# Nanobody design against an Agaricomycetes NAD(P)-binding protein

The site on this fungal NAD(P)-binding protein mixes aliphatic and aromatic side chains with charged groups and polar backbone. A binder has to shield the oily parts from water without leaving buried polar groups short of hydrogen-bond partners. The binder here is a 125-residue nanobody (VHH).

Target sequence, possibly one domain of the protein: MPSYVVTGASRGIGLQFVKHLSADENNQVFAVVRNKSTATFLQELGRKNVTIVQADVTDPKALNAAAAEVAKATNNKLDYLINNAGSSNMPGHTISTFPTPEALENDLLENFKGNAISVVHSTNAFLPLLKNGSTKKVLTLSSALGHLGFTRESNAAGQVSYGIAKAALNMVIAKFAADLREEGVLFLAICPGMVDTSSTKASSASTRQSSLSYFLCVPGKI

Starting nanobody: QVQLVESGGGLVQAGGSLRLSCAASGRTSDILAMGWFRQAPGKEREFVAAILWFIGFPYYADSVKGRFTISRDNAKNTVYLQMNSLKPEDTAVYYCAAIEEPFRSLFYRGSYNYWGQGTQVTVSS

Here is the predicted structure of the unmutated complex.
């Protein structure tokens, strides 16, 4: 029975992954959410092969507790980790136009914590379970905004801290891939484009993407 | 060295259905995604649908969303395109394609390392 952990699963792309994967009753899906009480779409889904697990991905102790909960349900194994959780706080500034140096620094630190460090924590927390599994695959959601080429070609001066954090995330994925190559753990990074979020209340007009926004990042070949 | 062979094209009336198949052979272990593109006469090859190979997650062009379904069979190294509610404007040569390199957009034809020969789909009014 293939097992999946999906972080940031309460809405958006993460919820779509849970819905897609759990439609096959042979899959065991663990939906990691920050707050169980507000995960109404997952609760209403009502599928027996979906388990809701609470963890803030910025808290490594919460992630270790989530990994212990998954281990208990899976006999210490995991096939797939899907790192989707993150934040897209996007102040309307460019790198040179933040109101104060403190506002810029705080925005940078929060995005780095939420979008890069959190993936380090979640990957390390679940890695022992992945090593016990036979599949050993990690899928991580990145962004075209973290790519130097995209930024240069489109003159993408906005989304400063998010883009910087996603560039750091791309290196995080590459470091894990290098570290774990001989152990057969494969890392895939994808850069999703515009996603139909009709199962959420987020406006789709504010999430329009350029023709360069859908990148597929290679597991184990970075 | 991946070889892609499409099948299942043909003539169908508007509102009908057709299922395309694409079998991958050769060194398929490096495939990260597969997709379908189409080219109508006098037009550029355009994205239709793609699927992430490892988890089977689909992506669709807006013009086909809700009508077309992409799926995969890992055991057969085969991707499928179920086309329902076909319209005359769906008439094109349909090409299967595969990505094996990182940092590629699913929507760009230039991202795809391997291509099939194409299969004709004709939708009569």
């Amino acid at each position: 029975m293939p097992s999946y952990v999906v972080t940031g699963a309460s809405r958006g792309i993460g919820l779509q992954f849970v819905k897609h994967l759990s439609a096959d009753e042979n899959n065991q899906v663990f939906a990691v959410v920050r707050n169980k009480s507000t995960a109404t779409f997952l609760q209403e889904l009502g599928r027996k092969n979906v388990t809701i697990v609470q963890a803030d991905v910025t808290d490594p102790k919460a992630l270790n507790a989530a990994a212990a909960e998954v281990a208990k349900a899976t006999n210490n194994k995991l096939d797939y980790l899907i790192n989707n959780a993150g934040s897209s706080n996007m102040p309307g500034h460019t790198i040179s136009t933040f109101p104060t140096p403190e506002a810029l620094e705080n925005d940078l630190l929060e995005n780095f914590k939420g979008n890069a460090i959190s993936v380090v924590h979640s990957t390390n927390a679940f890695l022992p379970l992945l090593k016990n599994g036979s599949t050993k695959k990690v899928l991580t959601l990145s962004s075209a905004l973290g790519h130097l080429g995209f930024t240069r070609e489109s003159n993408a001066a906005g989304q400063v801290s998010y883009g910087i954090a996603k560039a750091a995330l791309n290196m995080v994925i590459a470091k894990f891939a290098a570290d774990l190559r001989e152990e057969g753990v494969l890392f895939l990074a994808i850069c999703p484009g515009m996603v139909d979020t009709s199962s959420t209340k987020a406006s789709s007009a504010s999430t329009r993407q350029s023709s360069l926004s859908y990148f597929l990042c290679v597991p184990g070949k970075i | 060295q991946v070889q892609l062979v499409e099948s299942g094209g043909g003539l169908v009336q508007a509102g009908g259905s057709l299922r395309l198949s694409c079998a991958a052979s050769g060194r398929t272990s490096d495939i990260l995604a597969m997709g379908w593109f189409r080219q109508a006469p006098g037009k550029e090859r355009e994205f239709v649908a793609a699927i992430l190979w490892f988890i089977g997650f689909p992506y669709y062009a807006d013009s086909v969303k809700g009508r077309f379904t992409i799926s995969r069979d890992n055991a057969k190294n085969t991707v499928y395109l179920q086309m329902n509610s076909l319209k005359p404007e769906d008439t094109a040569v349909y090409y299967c394609a595969a990505i094996e390199e990182p940092f590629r957009s699913l929507f760009y034809r230039g991202s795809y390392n391997y291509w099939g020969q194409g299969t004709q789909v004709t939708v009569s009014s």

Residues are numbered sequentially along each chain, without an antibody numbering scheme. Every complex described is a computed model, and every outcome is a prediction drawn from it rather than a measurement. Each round makes substitutions in the parent, the best design up to that point, and is compared with it.

## The CDR loops

Round 1 makes L32→F + F54→D + F57→W in the binder's CDR1 and CDR2. The starting design cannot be placed reliably on the target, so the old residues have no assignable contacts. The variant ranks worse. Its placement is also uncertain, and the loss cannot be traced to any one substitution.

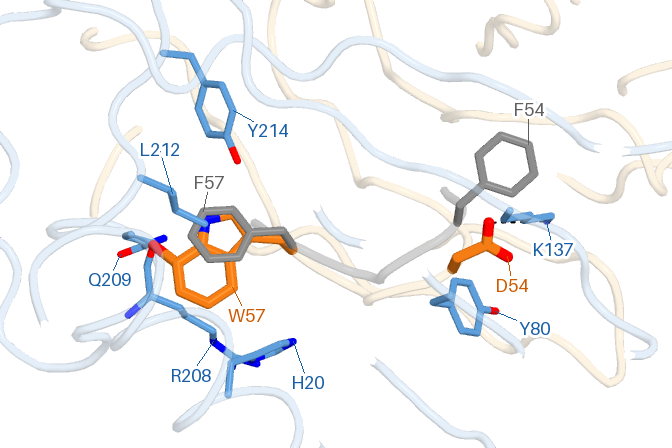
Binder substitutions F57→W and F54→D, with old side chains gray, new ones orange, and target residues including H20, Y80, K137 and Y214 blue. These views use one predicted model apiece and draw its polar contacts as dashes; the discussion ignores those that don't recur across predictions.

Round 2 tries R104→G in CDR3, where the arginine has no defined partner. The ranking is essentially unchanged, and the parent stays. The backbone of G104 hydrogen bonds to that of target L216, but this contact brings no net advantage in this sequence.

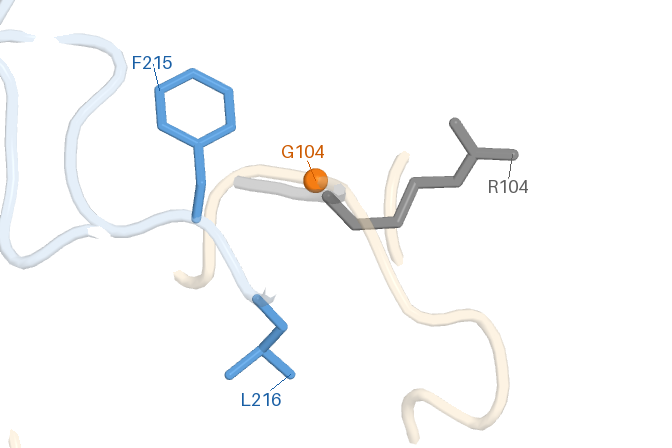
R104→G beside target F215 and L216.

Round 3 makes F57→I, exchanging a CDR2 ring of unknown contacts for a branched aliphatic side chain. Predicted binding is weaker. No dependable pose emerges to explain why, though hydrophobicity alone seems insufficient here.

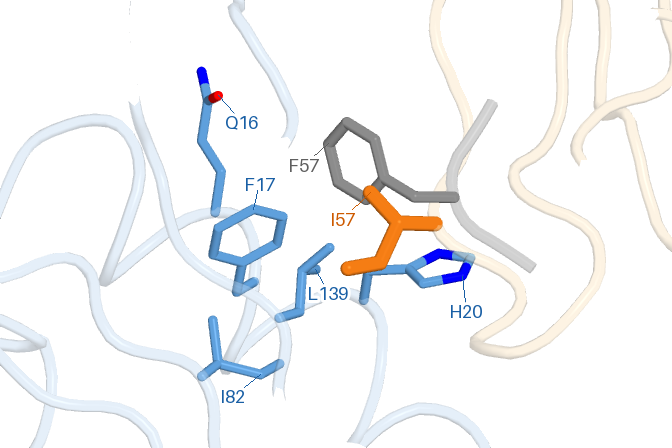
F57→I with target F17, H20, I82 and L139.

Round 4 replaces the same unplaced ring with a small polar amide, F57→N. The variant is inferior by the score, and its pose is again unresolved. Together with round 3, this suggests that the size or flat shape of phenylalanine matters at position 57.

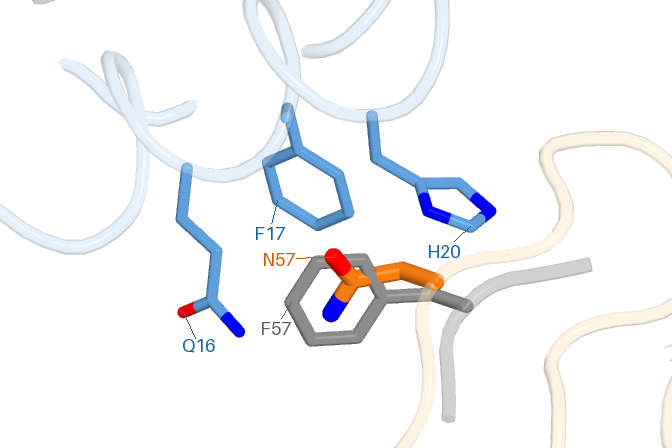
F57→N with target Q16, F17 and H20.

Round 5 combines I55→F + F103→K + L106→I across CDR2 and CDR3, none of the old residues having established contacts. The modelled interaction gets stronger, and this variant becomes the parent. It has a defined pose, in which F55 rests against target Y80, I82, K137, V138, L139 and L188, a largely hydrophobic patch of strand residues. I106 lies against target F215 and makes a main-chain hydrogen bond with S213, while K103 only grazes F215. The broad contact of the new ring is a plausible source of the gain, but this round cannot separate the substitutions.

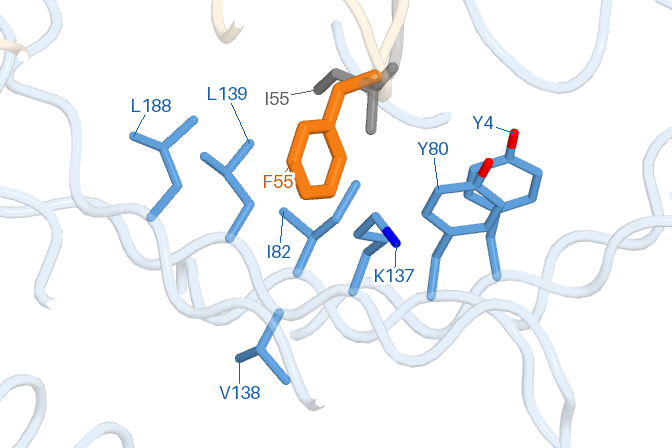
I55→F among target Y80, I82, K137, V138, L139 and L188.

## CDR2 against the target's strands and helix

Round 6 makes F55→L, replacing the ring that covers the patch around target Y80, L139 and L188. The substitution is predicted to weaken binding, and the binder no longer has a reliable placement. Leucine is hydrophobic too, but probably too small to span the same surface.

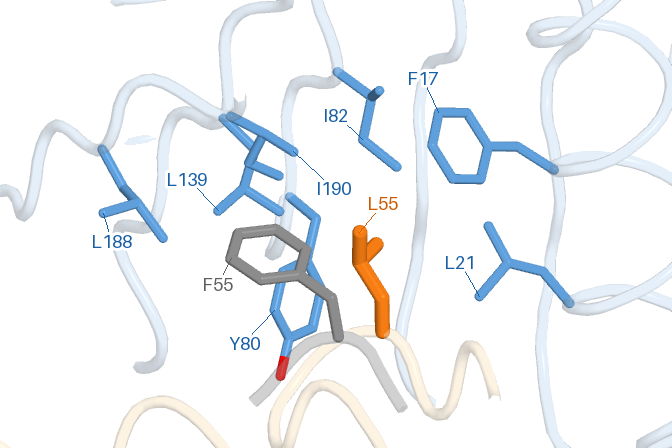
F55→L with target Y80, I82, L139, L188 and I190.

Round 7 makes F55→I + K103→F + I106→G. In the parent, F55 occupies the strand patch, K103 brushes target F215, and I106 contacts S213 and F215. The result ranks worse. The binder docks differently: I55 meets target Y4, F17, L21 and Y80 and hydrogen bonds through its backbone to H20, F103 lies against I173, A177 and P219, and G106 only skims L216 and C217. These contacts apparently do not make up for the parent's arrangement, although no single substitution can be blamed.

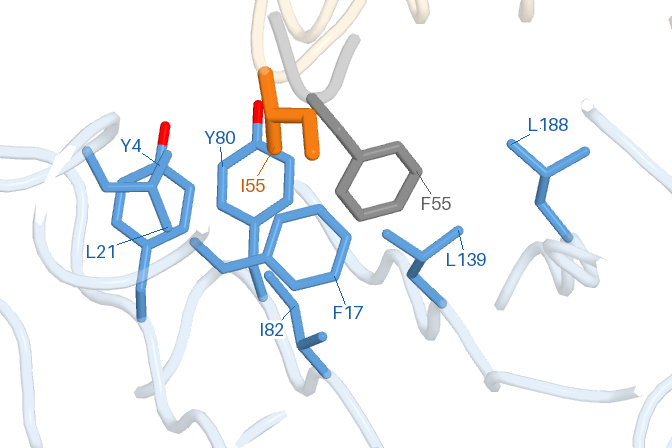
F55→I with target Y4, F17, L21 and Y80.

Round 8 tries P58→F, at a proline that leans on H20 in a target helix. Predicted binding is weaker, and the pose becomes uncertain. Proline may hold CDR2 in a useful shape, or the larger ring may not fit beside the helix.

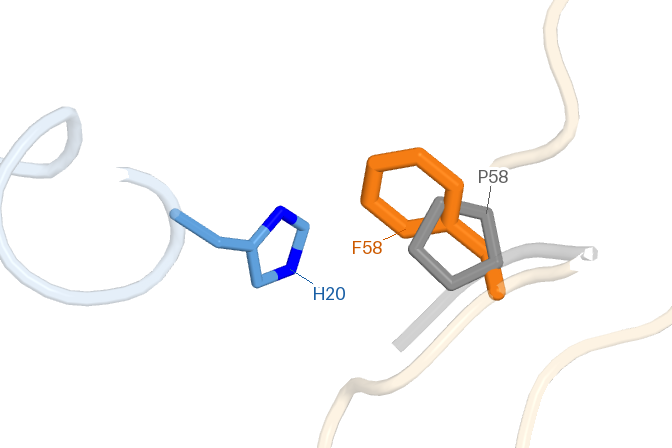
P58→F near target H20, with the variant laid onto the parent's pose.

## CDR3 and the target's C-terminal region

Round 9 applies R104→G to the round 5 parent, in which the arginine's backbone hydrogen bonds to the backbone of target F215. The variant is superior by the score and is carried forward. The pose shifts, leaving G104 in light contact with target F215 and L216. So little contact does not explain the gain; glycine may let the loop settle along the strand by removing bulk and allowing more backbone conformations. The same substitution makes no difference in round 2, so its value appears to depend on the round 5 changes.

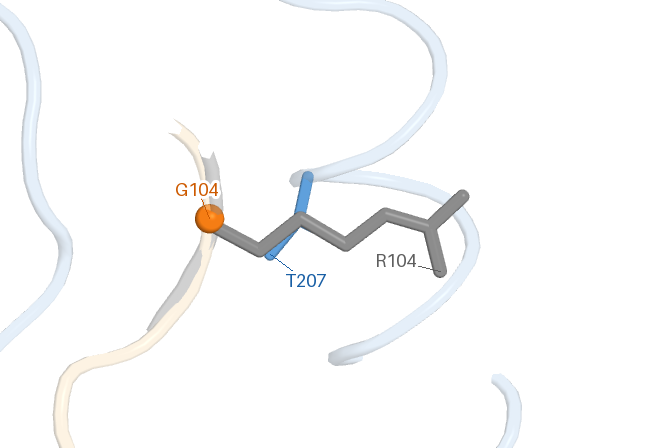
R104→G near target T207, with the old binder laid onto the new pose.

Round 10 makes F107→S, removing a ring that sits against target M194 and T197. Predicted binding is stronger, giving a new parent. S107 hydrogen bonds to the backbone of target D196, and in CDR2 binder Y59 gains contact with target K221. A small hydroxyl side chain probably suits the available backbone of this target loop better than a bulky ring, though the added CDR2 contact may contribute.

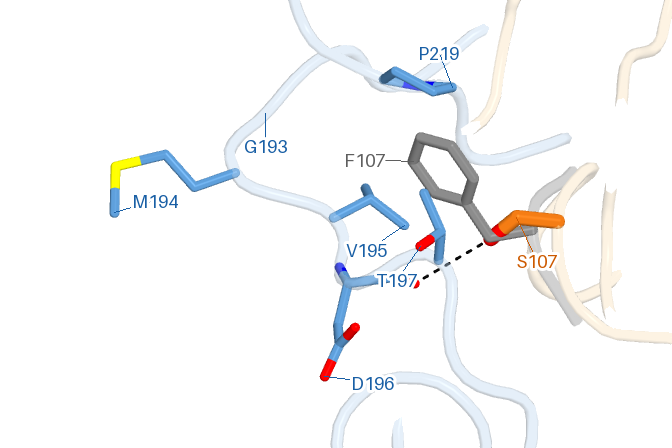
F107→S beside target M194, V195, D196 and T197.

## Contacts around target H20, Y80 and L216

Round 11 tries G56→S in CDR2, where the glycine's backbone hydrogen bonds to target H20. The modelled interaction gets weaker. Serine keeps that bond, so the contacts do not account for the loss. The loop may need a backbone conformation that comes more easily to glycine.

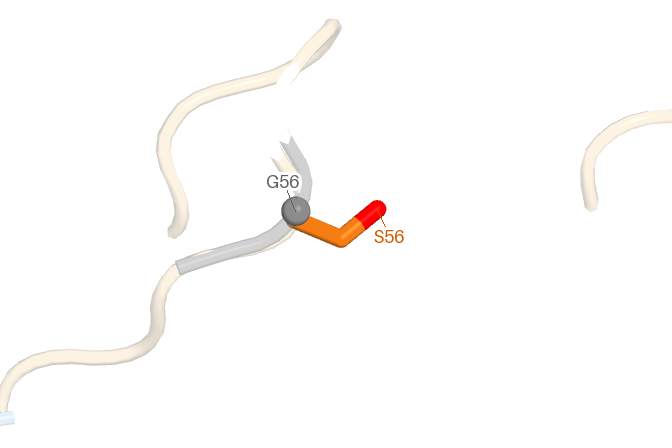
G56→S, with no target residue near enough to be drawn.

Round 12 makes F54→T. The phenylalanine lies against target K137 and L186, with its backbone hydrogen bonded to Y80. The variant ranks far worse and cannot be placed with confidence. Threonine is probably too short to cover the leucine and the hydrocarbon part of the lysine as the ring does.

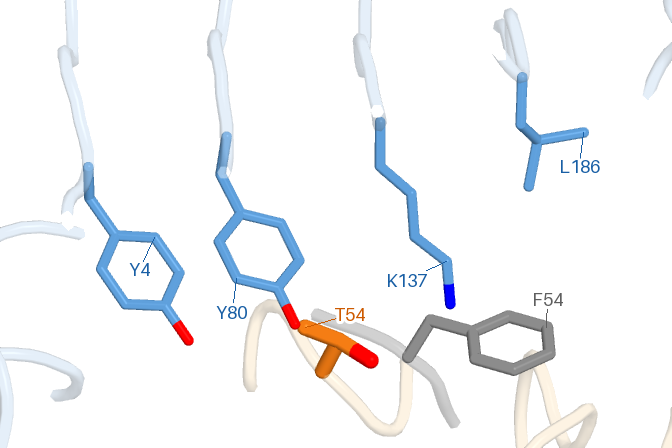
F54→T with target Y4, Y80, K137 and L186.

Round 13 combines F54→L + I99→P + S105→N. F54 has the contacts just described; in CDR3, I99 rests on target L216, and S105 lightly touches V195, T207, L216 and C217. Predicted binding is much weaker, with no trustworthy pose. Loss of the F54 ring would fit round 12, but proline could also distort CDR3, and the effect of the asparagine is not isolated.

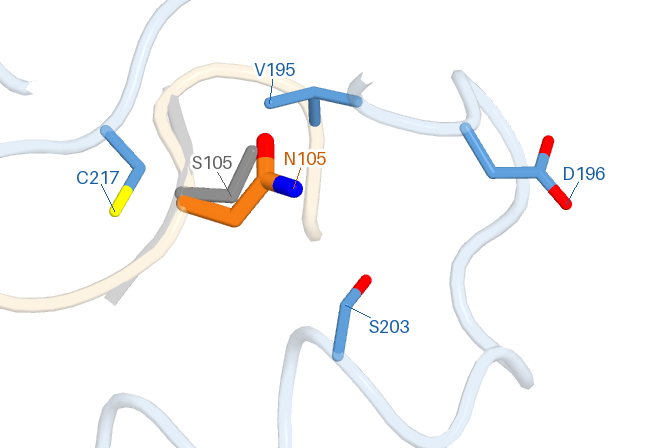
S105→N near target V195, D196, S203 and C217, with the variant laid onto the parent's pose.

## CDR3 along the strand at target C217

Round 14 makes I106→L. The isoleucine lies against target L216 and V218 and pairs its backbone with that of C217. The two designs rank about level, and the parent is kept. In a shifted pose, L106 still contacts L216 but its backbone bonds to Y214, and binder Y59 loses its contact with target K221. The strand appears to accept either aliphatic isomer with some adjustment.

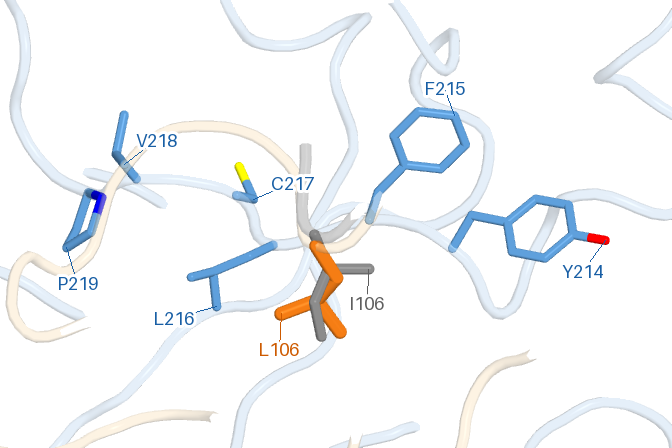
I106→L beside target residues Y214 through P219.

Round 15 tries I106→G, deleting the side chain that meets target L216 and V218. This is predicted to weaken binding greatly. The binder takes a different pose, in which G106 has no consistent partner. Glycine can still form backbone hydrogen bonds, so the result suggests that a hydrophobic side chain is needed to hold this part of CDR3 against the strand.

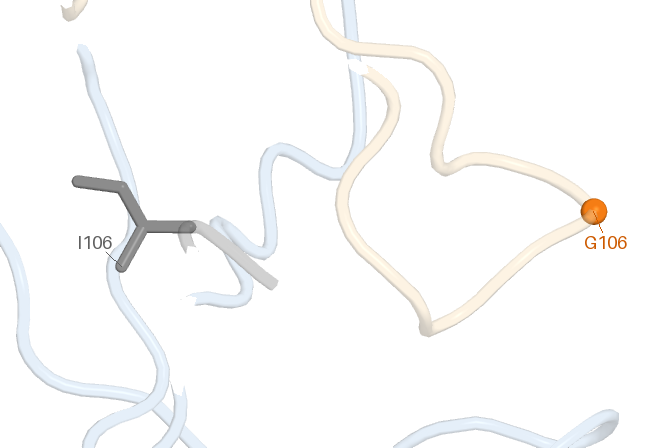
I106→G, with the old binder laid onto the new pose and no target residue near enough to be drawn.

## The whole interface

The best design overall comes from round 10: QVQLVESGGGLVQAGGSLRLSCAASGRTSDILAMGWFRQAPGKEREFVAAILWFFGFPYYADSVKGRFTISRDNAKNTVYLQMNSLKPEDTAVYYCAAIEEPKGSISYRGSYNYWGQGTQVTVSS

It carries I55→F + F103→K + R104→G + L106→I + F107→S and ranks far better than the start. Confidence in its predicted interface is moderate.

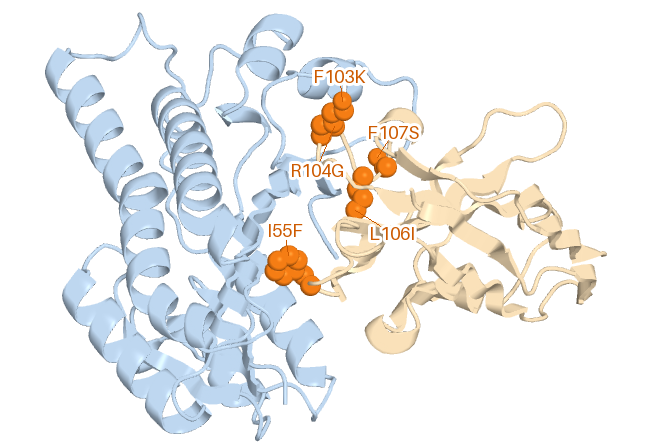
The final complex, with the target pale blue, the binder pale orange and the side chains that differ from the start as orange spheres.

The predictions favor an aromatic CDR2 over the target's hydrophobic strands and adjoining helix. Binder F54 and F55 cover the patch around target Y80, K137, L139 and L186, while F57 reaches from F17, H20 and L21 to I82 and L139. Binder L52 and Y59 extend this surface, and G56 and P58 are both preferred to the replacements tried beside target H20.

In CDR3, they favor backbone pairing with the target strand, through binder P102 and K103 to F215 and through G104 and I106 to C217. That arrangement goes with glycine at 104, isoleucine or leucine at 106 against target L216, and a small hydrogen-bonding serine at 107 facing D196. The changes to avoid are smaller, nonaromatic side chains at 54, 55 or 57, added bulk at 56 or 58, and removal of the side chain at 106. Among single substitutions, losing the ring at 54 or the side chain at 106 carries the largest predicted cost.